Mutating a minibinder against an ArsR-family regulatory protein

A tryptophan on one strand of the target is the most distinctive residue of this site, flanked by a loop tyrosine and a strand histidine. The target is an ArsR-family regulatory protein from Bacillota, and the binder is a helical protein of 92 residues. All structures and mutation effects here come from computational prediction, and none is measured.

Target sequence: MANRGEDDMNLLPALKALADENRLKIIVLLRRENYCVNALAHRLELSEAAISQHLKVLREADLVVGEKISYWVHYHVKEQNLKKIGLMLENLEDHIDVPPECQEDHERDCCN

Starting binder sequence: SMSEEERKLKERFYKAIDEALKIIEEALKKGEISEETAKKVKNLMGIMQGMGPRGHAAMVNFVKKYADKLSPKEFVEKLLAFLEAYIAAENQ

Backbone model:
């Protein structure tokens, strides 16, 4: 019960951020090597603007982080957060509340 | 899991990038290249970062061969041609 605080609300935004083919490709590439926007755009044959928007979505979901190396900002995956999402999916009942089941006399009341 | 050799090559790659950036800035300050040219070369250098060890080695070798041999303008022009050719070949 104590484990259901504000951290449980991060699952849905993270799943929404991952629910895109190009963002999944970006995750795969960033797990292999740190990339800047230019390199990702080239590799995935997308515009830099499109890559930047995808990275913004991933960054706001706390799945990637940027670090300035030389002239460019390079991105890499926050691996612990990706692992946390996997564990949360395996234990959804610990992170997602559902309405209680109806009981004997209360069954009629629950079905109102 | 990057090998120790690949990690050391990547470090040399970033040093080569920094050296090339200094030469680009020098050529800009002298009015020898346009802002548009500088922006294009920097963009292509960004693409090289994702080309793996072969691309990193190619960049290191280019800078080692030409950085103190050519004027800033000549270096940037040759660098642009090199980057365009390398990236085009990798797309085939």
């Amino acid at each position: 019960m104590a484990n259901r605080g504000e951290d449980d609300m991060n699952l849905l935004p993270a799943l929404k951020a991952l629910a895109d083919e190009n963002r999944l490709k970006i995750i795969v590439l960033l797990r292999r090597e740190n990339y800047c926007v230019n390199a990702l755009a080239h590799r995935l044959e997308l515009s830099e603007a499109a890559i930047s928007q995808h990275l913004k979505v991933l960054r706001e979901a706390d799945l990637v982080v940027g670090e300035k190396i030389s002239y460019w900002v390079h991105y890499h995956v926050k691996e612990q957060n990706l692992k946390k999402i996997g564990l949360m999916l395996e234990n959804l009942e610990d992170h997602i509340d559902v309405p209680p089941e109806c009981q004997e006399d209360h069954e009629r009341d629950c079905c109102n | 899991s990057m090998s120790e050799e690949e990690r050391k090559l990547k470090e040399r790659f970033y040093k080569a990038i920094d050296e090339a950036l200094k030469i680009i800035e020098e050529a800009l300050k002298k009015g020898e290249i346009s802002e548009e040219t500088a922006k294009k070369v920097k963009n292509l250098m960004g693409i090289m970062q994702g080309m793996g060890p072969r691309g990193h080695a190619a960049m290191v070798n280019f800078v080692k061969k030409y950085a103190d041999k050519l004027s800033p303008k000549e270096f940037v022009e040759k660098l642009l041609a090199f980057l365009e050719a390398y990236i085009a070949a990798e797309n085939q």

Binder helices 1 and 2 meet target S70, Y71, W72 and H74, while helices 2 and 4 reach a target helix bearing N38 and H42. Mutations always refer to the binder. Each step is compared with the baseline, the best design up to that point.

Predicted affinity for the target improves after N43D/N91D. In helix 2, position 43 gives up a hydrogen bond to target N38 and brings a negative charge near target E48, which would ordinarily be unfavorable. In helix 4, position 91 keeps its hydrogen bond to target H42. A carboxylate may be the better partner for that histidine, though the two effects cannot be separated. This design becomes the baseline.

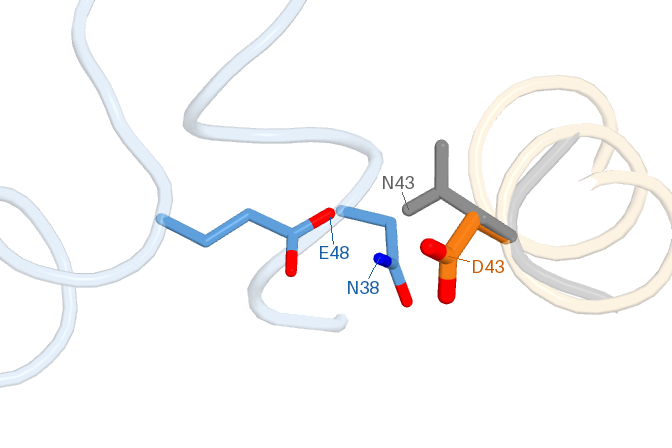
N43D near target N38 and E48, with the old side chain gray, the new one orange and target residues blue. Here and below, any dashes link polar atoms that lie close in one sampled model; only those that persist from model to model count as bonds in the text.

When the binder is modified by I47G/D91G, its predicted affinity falls sharply. The model no longer places it reliably. I47, in helix 2, lies against target N38 and H42, so the glycines remove both that packing and the hydrogen bond from D91, plausibly leaving H42 unsupported.

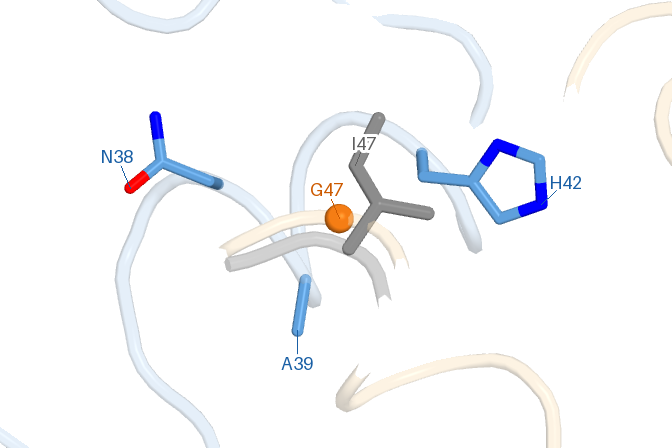
I47G with target N38, A39 and H42.

If L21F/D91E is applied, binding is expected to go down. In helix 1, F21 touches target W72 as well as Y71, and E91 packs against target H42 while still hydrogen bonding to it. Binder I17 gains contact with target Y71 as binder K42 loses it. The larger side chains may fit less well despite their added contacts.

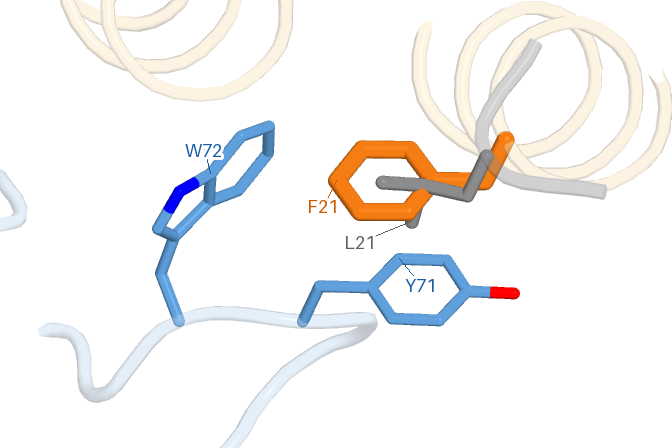
L21F with target Y71 and W72.

The modeled complex suggests that K42M/I47T loosens binding. In helix 2, M42 still rests on target Y71 and adds a backbone hydrogen bond to W72. The smaller, more polar T47 retains target H42 but loses N38, a possible cost. Binder L21 and M51 gain packing, while the baseline's contacts from binder K10 to target N34 and from binder Y14 to target I69 and S70 disappear.

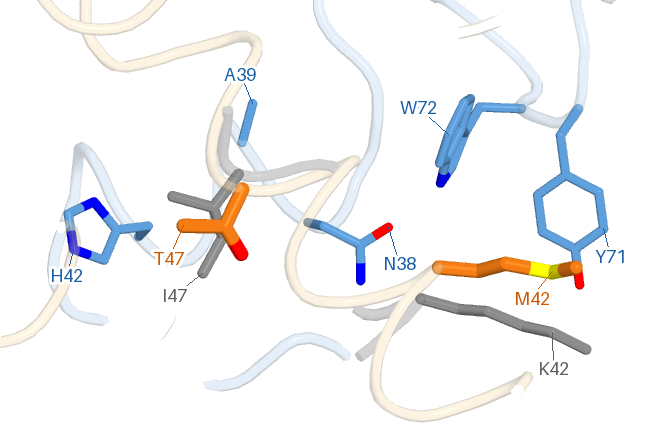
K42M/I47T with target N38, H42, Y71 and W72.

The binder with I47L/D91Y is predicted to be much weaker than the baseline. No dependable complex emerges. Leucine branches differently from isoleucine, and tyrosine puts a bulky ring in place of a short carboxylate. Either could spoil the fit around target H42.

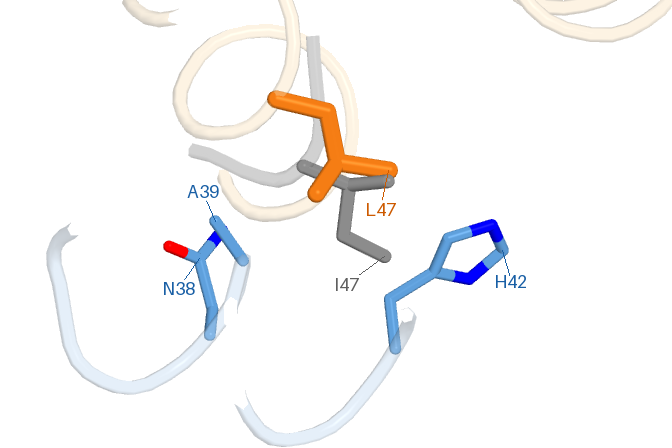
I47L with target N38, A39 and H42.

Computed affinity is greatly reduced after D18S/I87V. The binding arrangement becomes uncertain. D18, in helix 1, hydrogen bonds to target S70, which a shorter, neutral serine may not reach. I87, in helix 4, only grazes target H42, but trimming it could affect the binder's own packing.

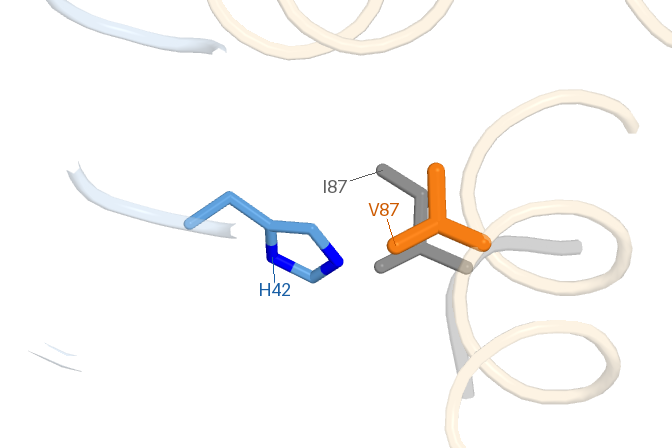
I87V with target H42.

With D43P/D91N, predicted affinity falls. P43 removes the charge near target E48 and just brushes that residue and N38, but proline tends to disturb a helix. N91 still hydrogen bonds to target H42, now without a charge, and binder K42 loses its contact with target Y71. Either mutation could be responsible.

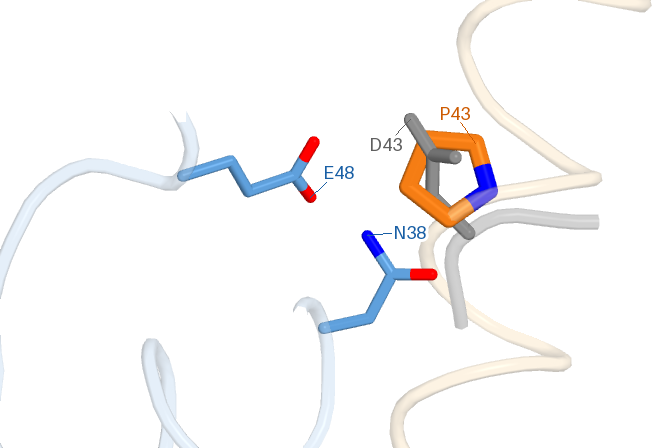
D43P with target N38 and E48.

Applying D18Q/I87T is expected to lower binding substantially. The model finds no convincing placement. A longer, neutral amide replaces the aspartate bonded to target S70, and a polar threonine replaces the isoleucine at the edge of target H42.

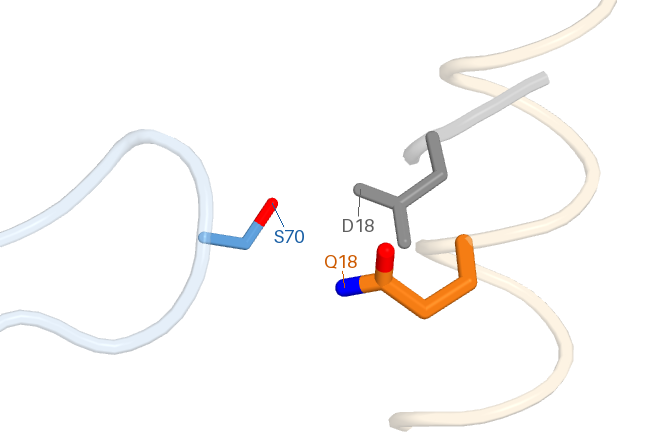
D18Q with target S70.

Modeling indicates that D18Q/Q49F loosens binding. Q18 makes only glancing contact with target S70, without the hydrogen bond. In helix 2, the baseline's Q49 bonds to the backbone of target N34 and C36 and packs against Y35 and H74. F49 lies against target W72 and H74 but cannot form those bonds. Binder L21 gains target W72, while binder K10 and Y14 again lose contacts. Because D18Q permits a modeled complex here, I87T probably contributes to the preceding, larger drop.

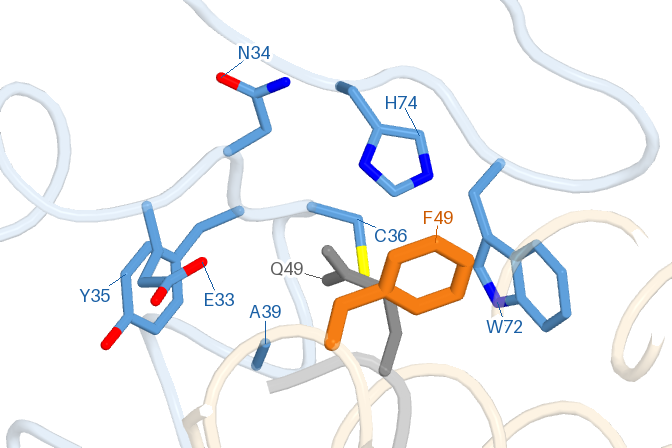
Q49F with target N34, Y35, C36, W72 and H74.

The D18S/G46L binder is a far weaker predicted hit than the baseline. Its position on the target is unresolved. G46, in helix 2, sits close to target C36, N38, A39 and W72, where a leucine probably lacks room. The change to the aspartate that bonds target S70 may also contribute.

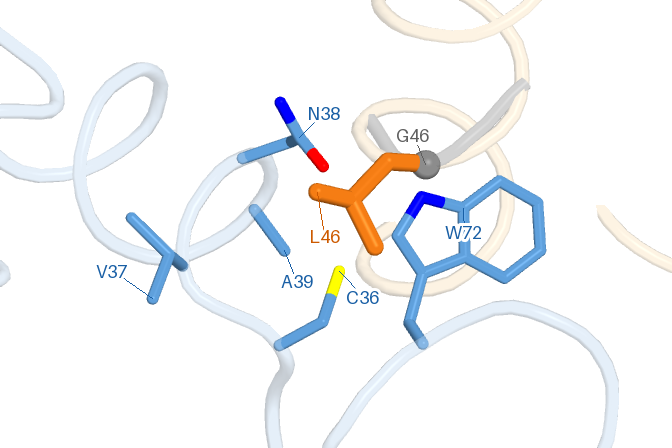
G46L, laid onto the earlier design's pose, with target C36, N38, A39 and W72.

Predicted affinity is improved after I17L/K40E. In helix 1, L17 packs on target W72 as isoleucine does, while position 40, in helix 2, has no persistent target contact in either form. Binder L21 gains packing on target W72, the backbone of binder K42 bonds to W72, and binder Q49 bonds to target H74. Leucine may seat the tryptophan better, though K40E could act indirectly. The same K10 and Y14 contacts vanish as in earlier, weaker variants, so they appear dispensable. Both mutations enter the baseline.

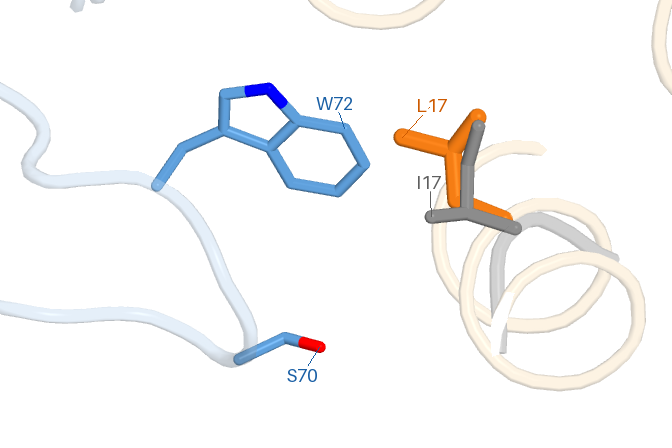
I17L with target S70 and W72.

Under L17I/D43H/I87T, computed affinity falls steeply. No trustworthy complex is obtained. The isoleucine facing target W72 is compatible with earlier modeled complexes, so suspicion falls more on the histidine near target E48 or the threonine at 87.

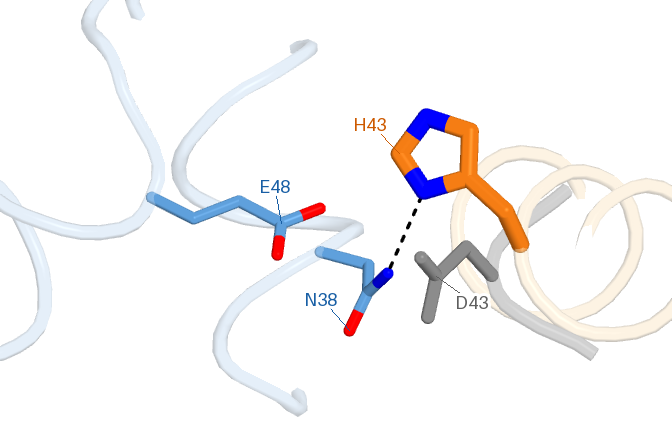
D43H with target N38 and E48.

If L17M/D43N is introduced, binding is predicted to go down markedly. Yet M17 still packs on target W72, and N43 regains its hydrogen bond to target N38 while removing the like charge near E48. These contacts do not explain the drop.

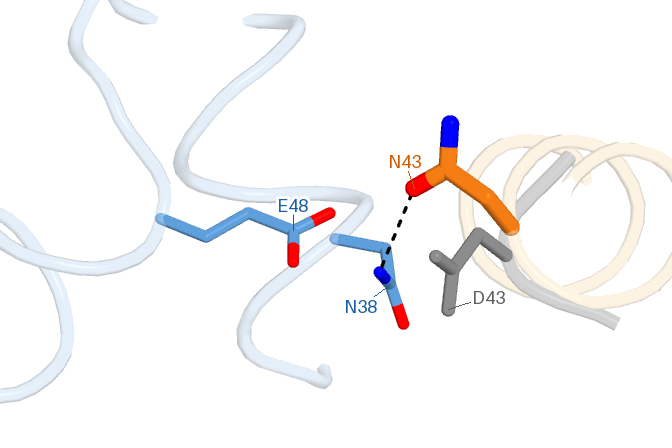
D43N with target N38 and E48.

The modeled complex suggests that D43R/G55A/V60T tightens binding. R43 lies against target N38 and E48 and replaces a repelling charge with a complementary one, although no salt bridge is seen. Positions 55 and 60, in helix 3, have no lasting target contact before or after, though alanine may stabilize that helix. Arginine is a plausible but unproven source of the gain. All three mutations are carried forward.

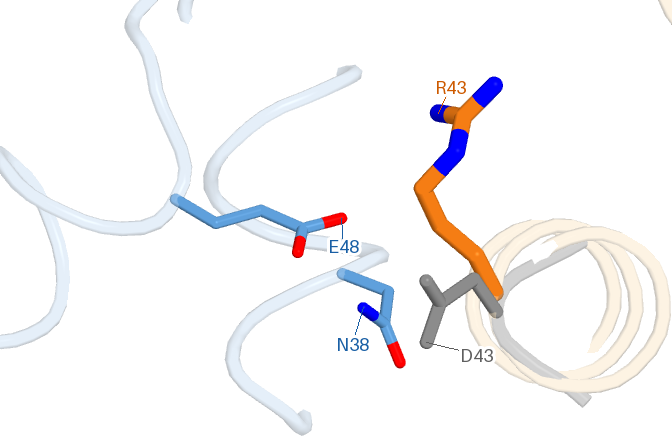
D43R with target N38 and E48.

The binder with K42V/Q49W/G50Y is predicted to be far weaker. The model cannot settle on a complex. Valine shortens the side chain resting on target Y71, tryptophan replaces the amide bonded to target H74, and tyrosine adds a ring where G50, also in helix 2, skims target Y35 and A39. Crowding is a likely cause.

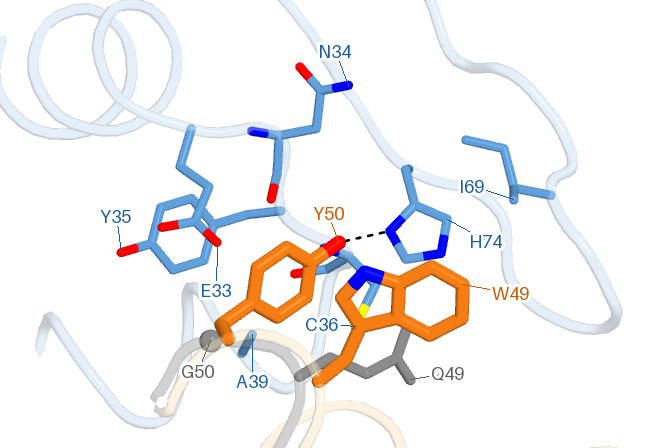
Q49W/G50Y with target Y35, A39 and H74.

Expected affinity is strongly reduced after G46S/I47L. The binder's placement is again doubtful. Even serine may be too large in the space beside target C36, N38, A39 and W72. However, I47L, facing target N38 and H42, also features in an earlier large loss, so the cause remains ambiguous.

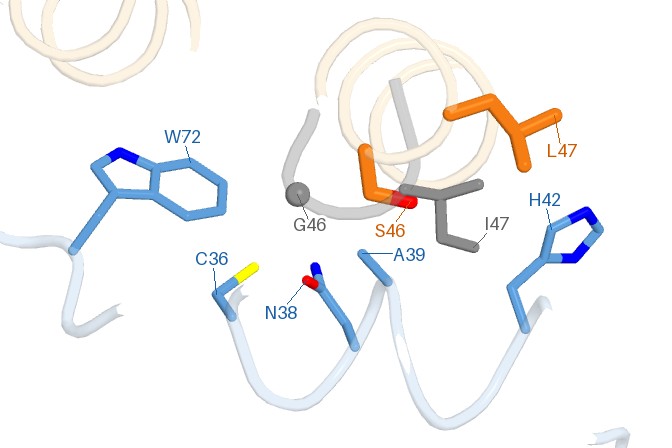
G46S/I47L with target C36, N38, A39, H42 and W72.

When the binder is modified by E5A/K8R, its predicted affinity holds roughly steady. Neither helix 1 position makes a consistent target contact before or after, which fits the lack of effect. The baseline stays as it is.

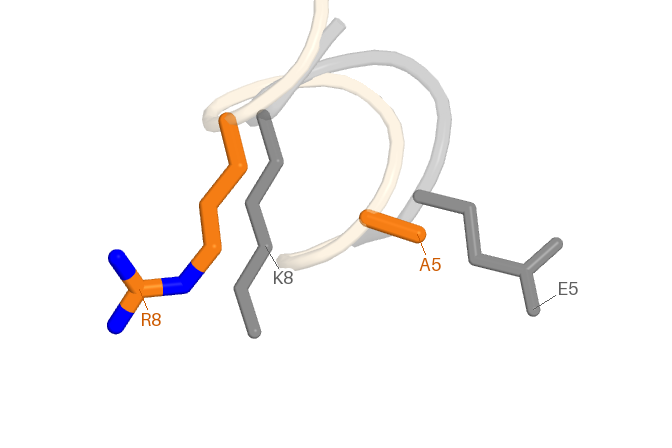
E5A/K8R, with no target residue close enough to be drawn.

The best design overall is the one produced by the D43R/G55A/V60T step. It differs from the start by I17L/K40E/N43R/G55A/V60T/N91D, has a confidently modeled interface and is predicted to bind far better.

Final binder sequence: SMSEEERKLKERFYKALDEALKIIEEALKKGEISEETAKEVKRLMGIMQGMGPRAHAAMTNFVKKYADKLSPKEFVEKLLAFLEAYIAAEDQ

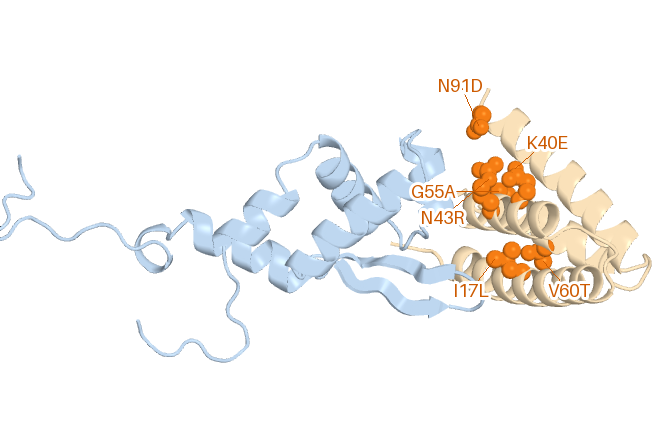
The final complex, with the target pale blue, the binder pale orange and side chains that differ from the start as orange spheres.

The predictions favor a binder that surrounds target Y71 and W72 with medium-sized nonpolar side chains: L17, L21 and M45, together with the long chain of K42. Polar partners border this patch, with binder D18 bonding to target S70, Q49 bonding to target H74 and K10 forming a salt bridge with target E33. Binder Y14 also packs against H74. On the target helix, the favored combination is isoleucine at 47 against N38 and H42, aspartate at 91 bonded to H42, and arginine at 43 beside N38 and E48.

The predictions argue for keeping glycine at binder positions 46 and 50 and isoleucine at 87. They disfavor aromatic replacements at 21, 49 and 91, proline at 43, and the tested replacements of D18 and I47. Because every step combines mutations, each of these single-position preferences remains an inference.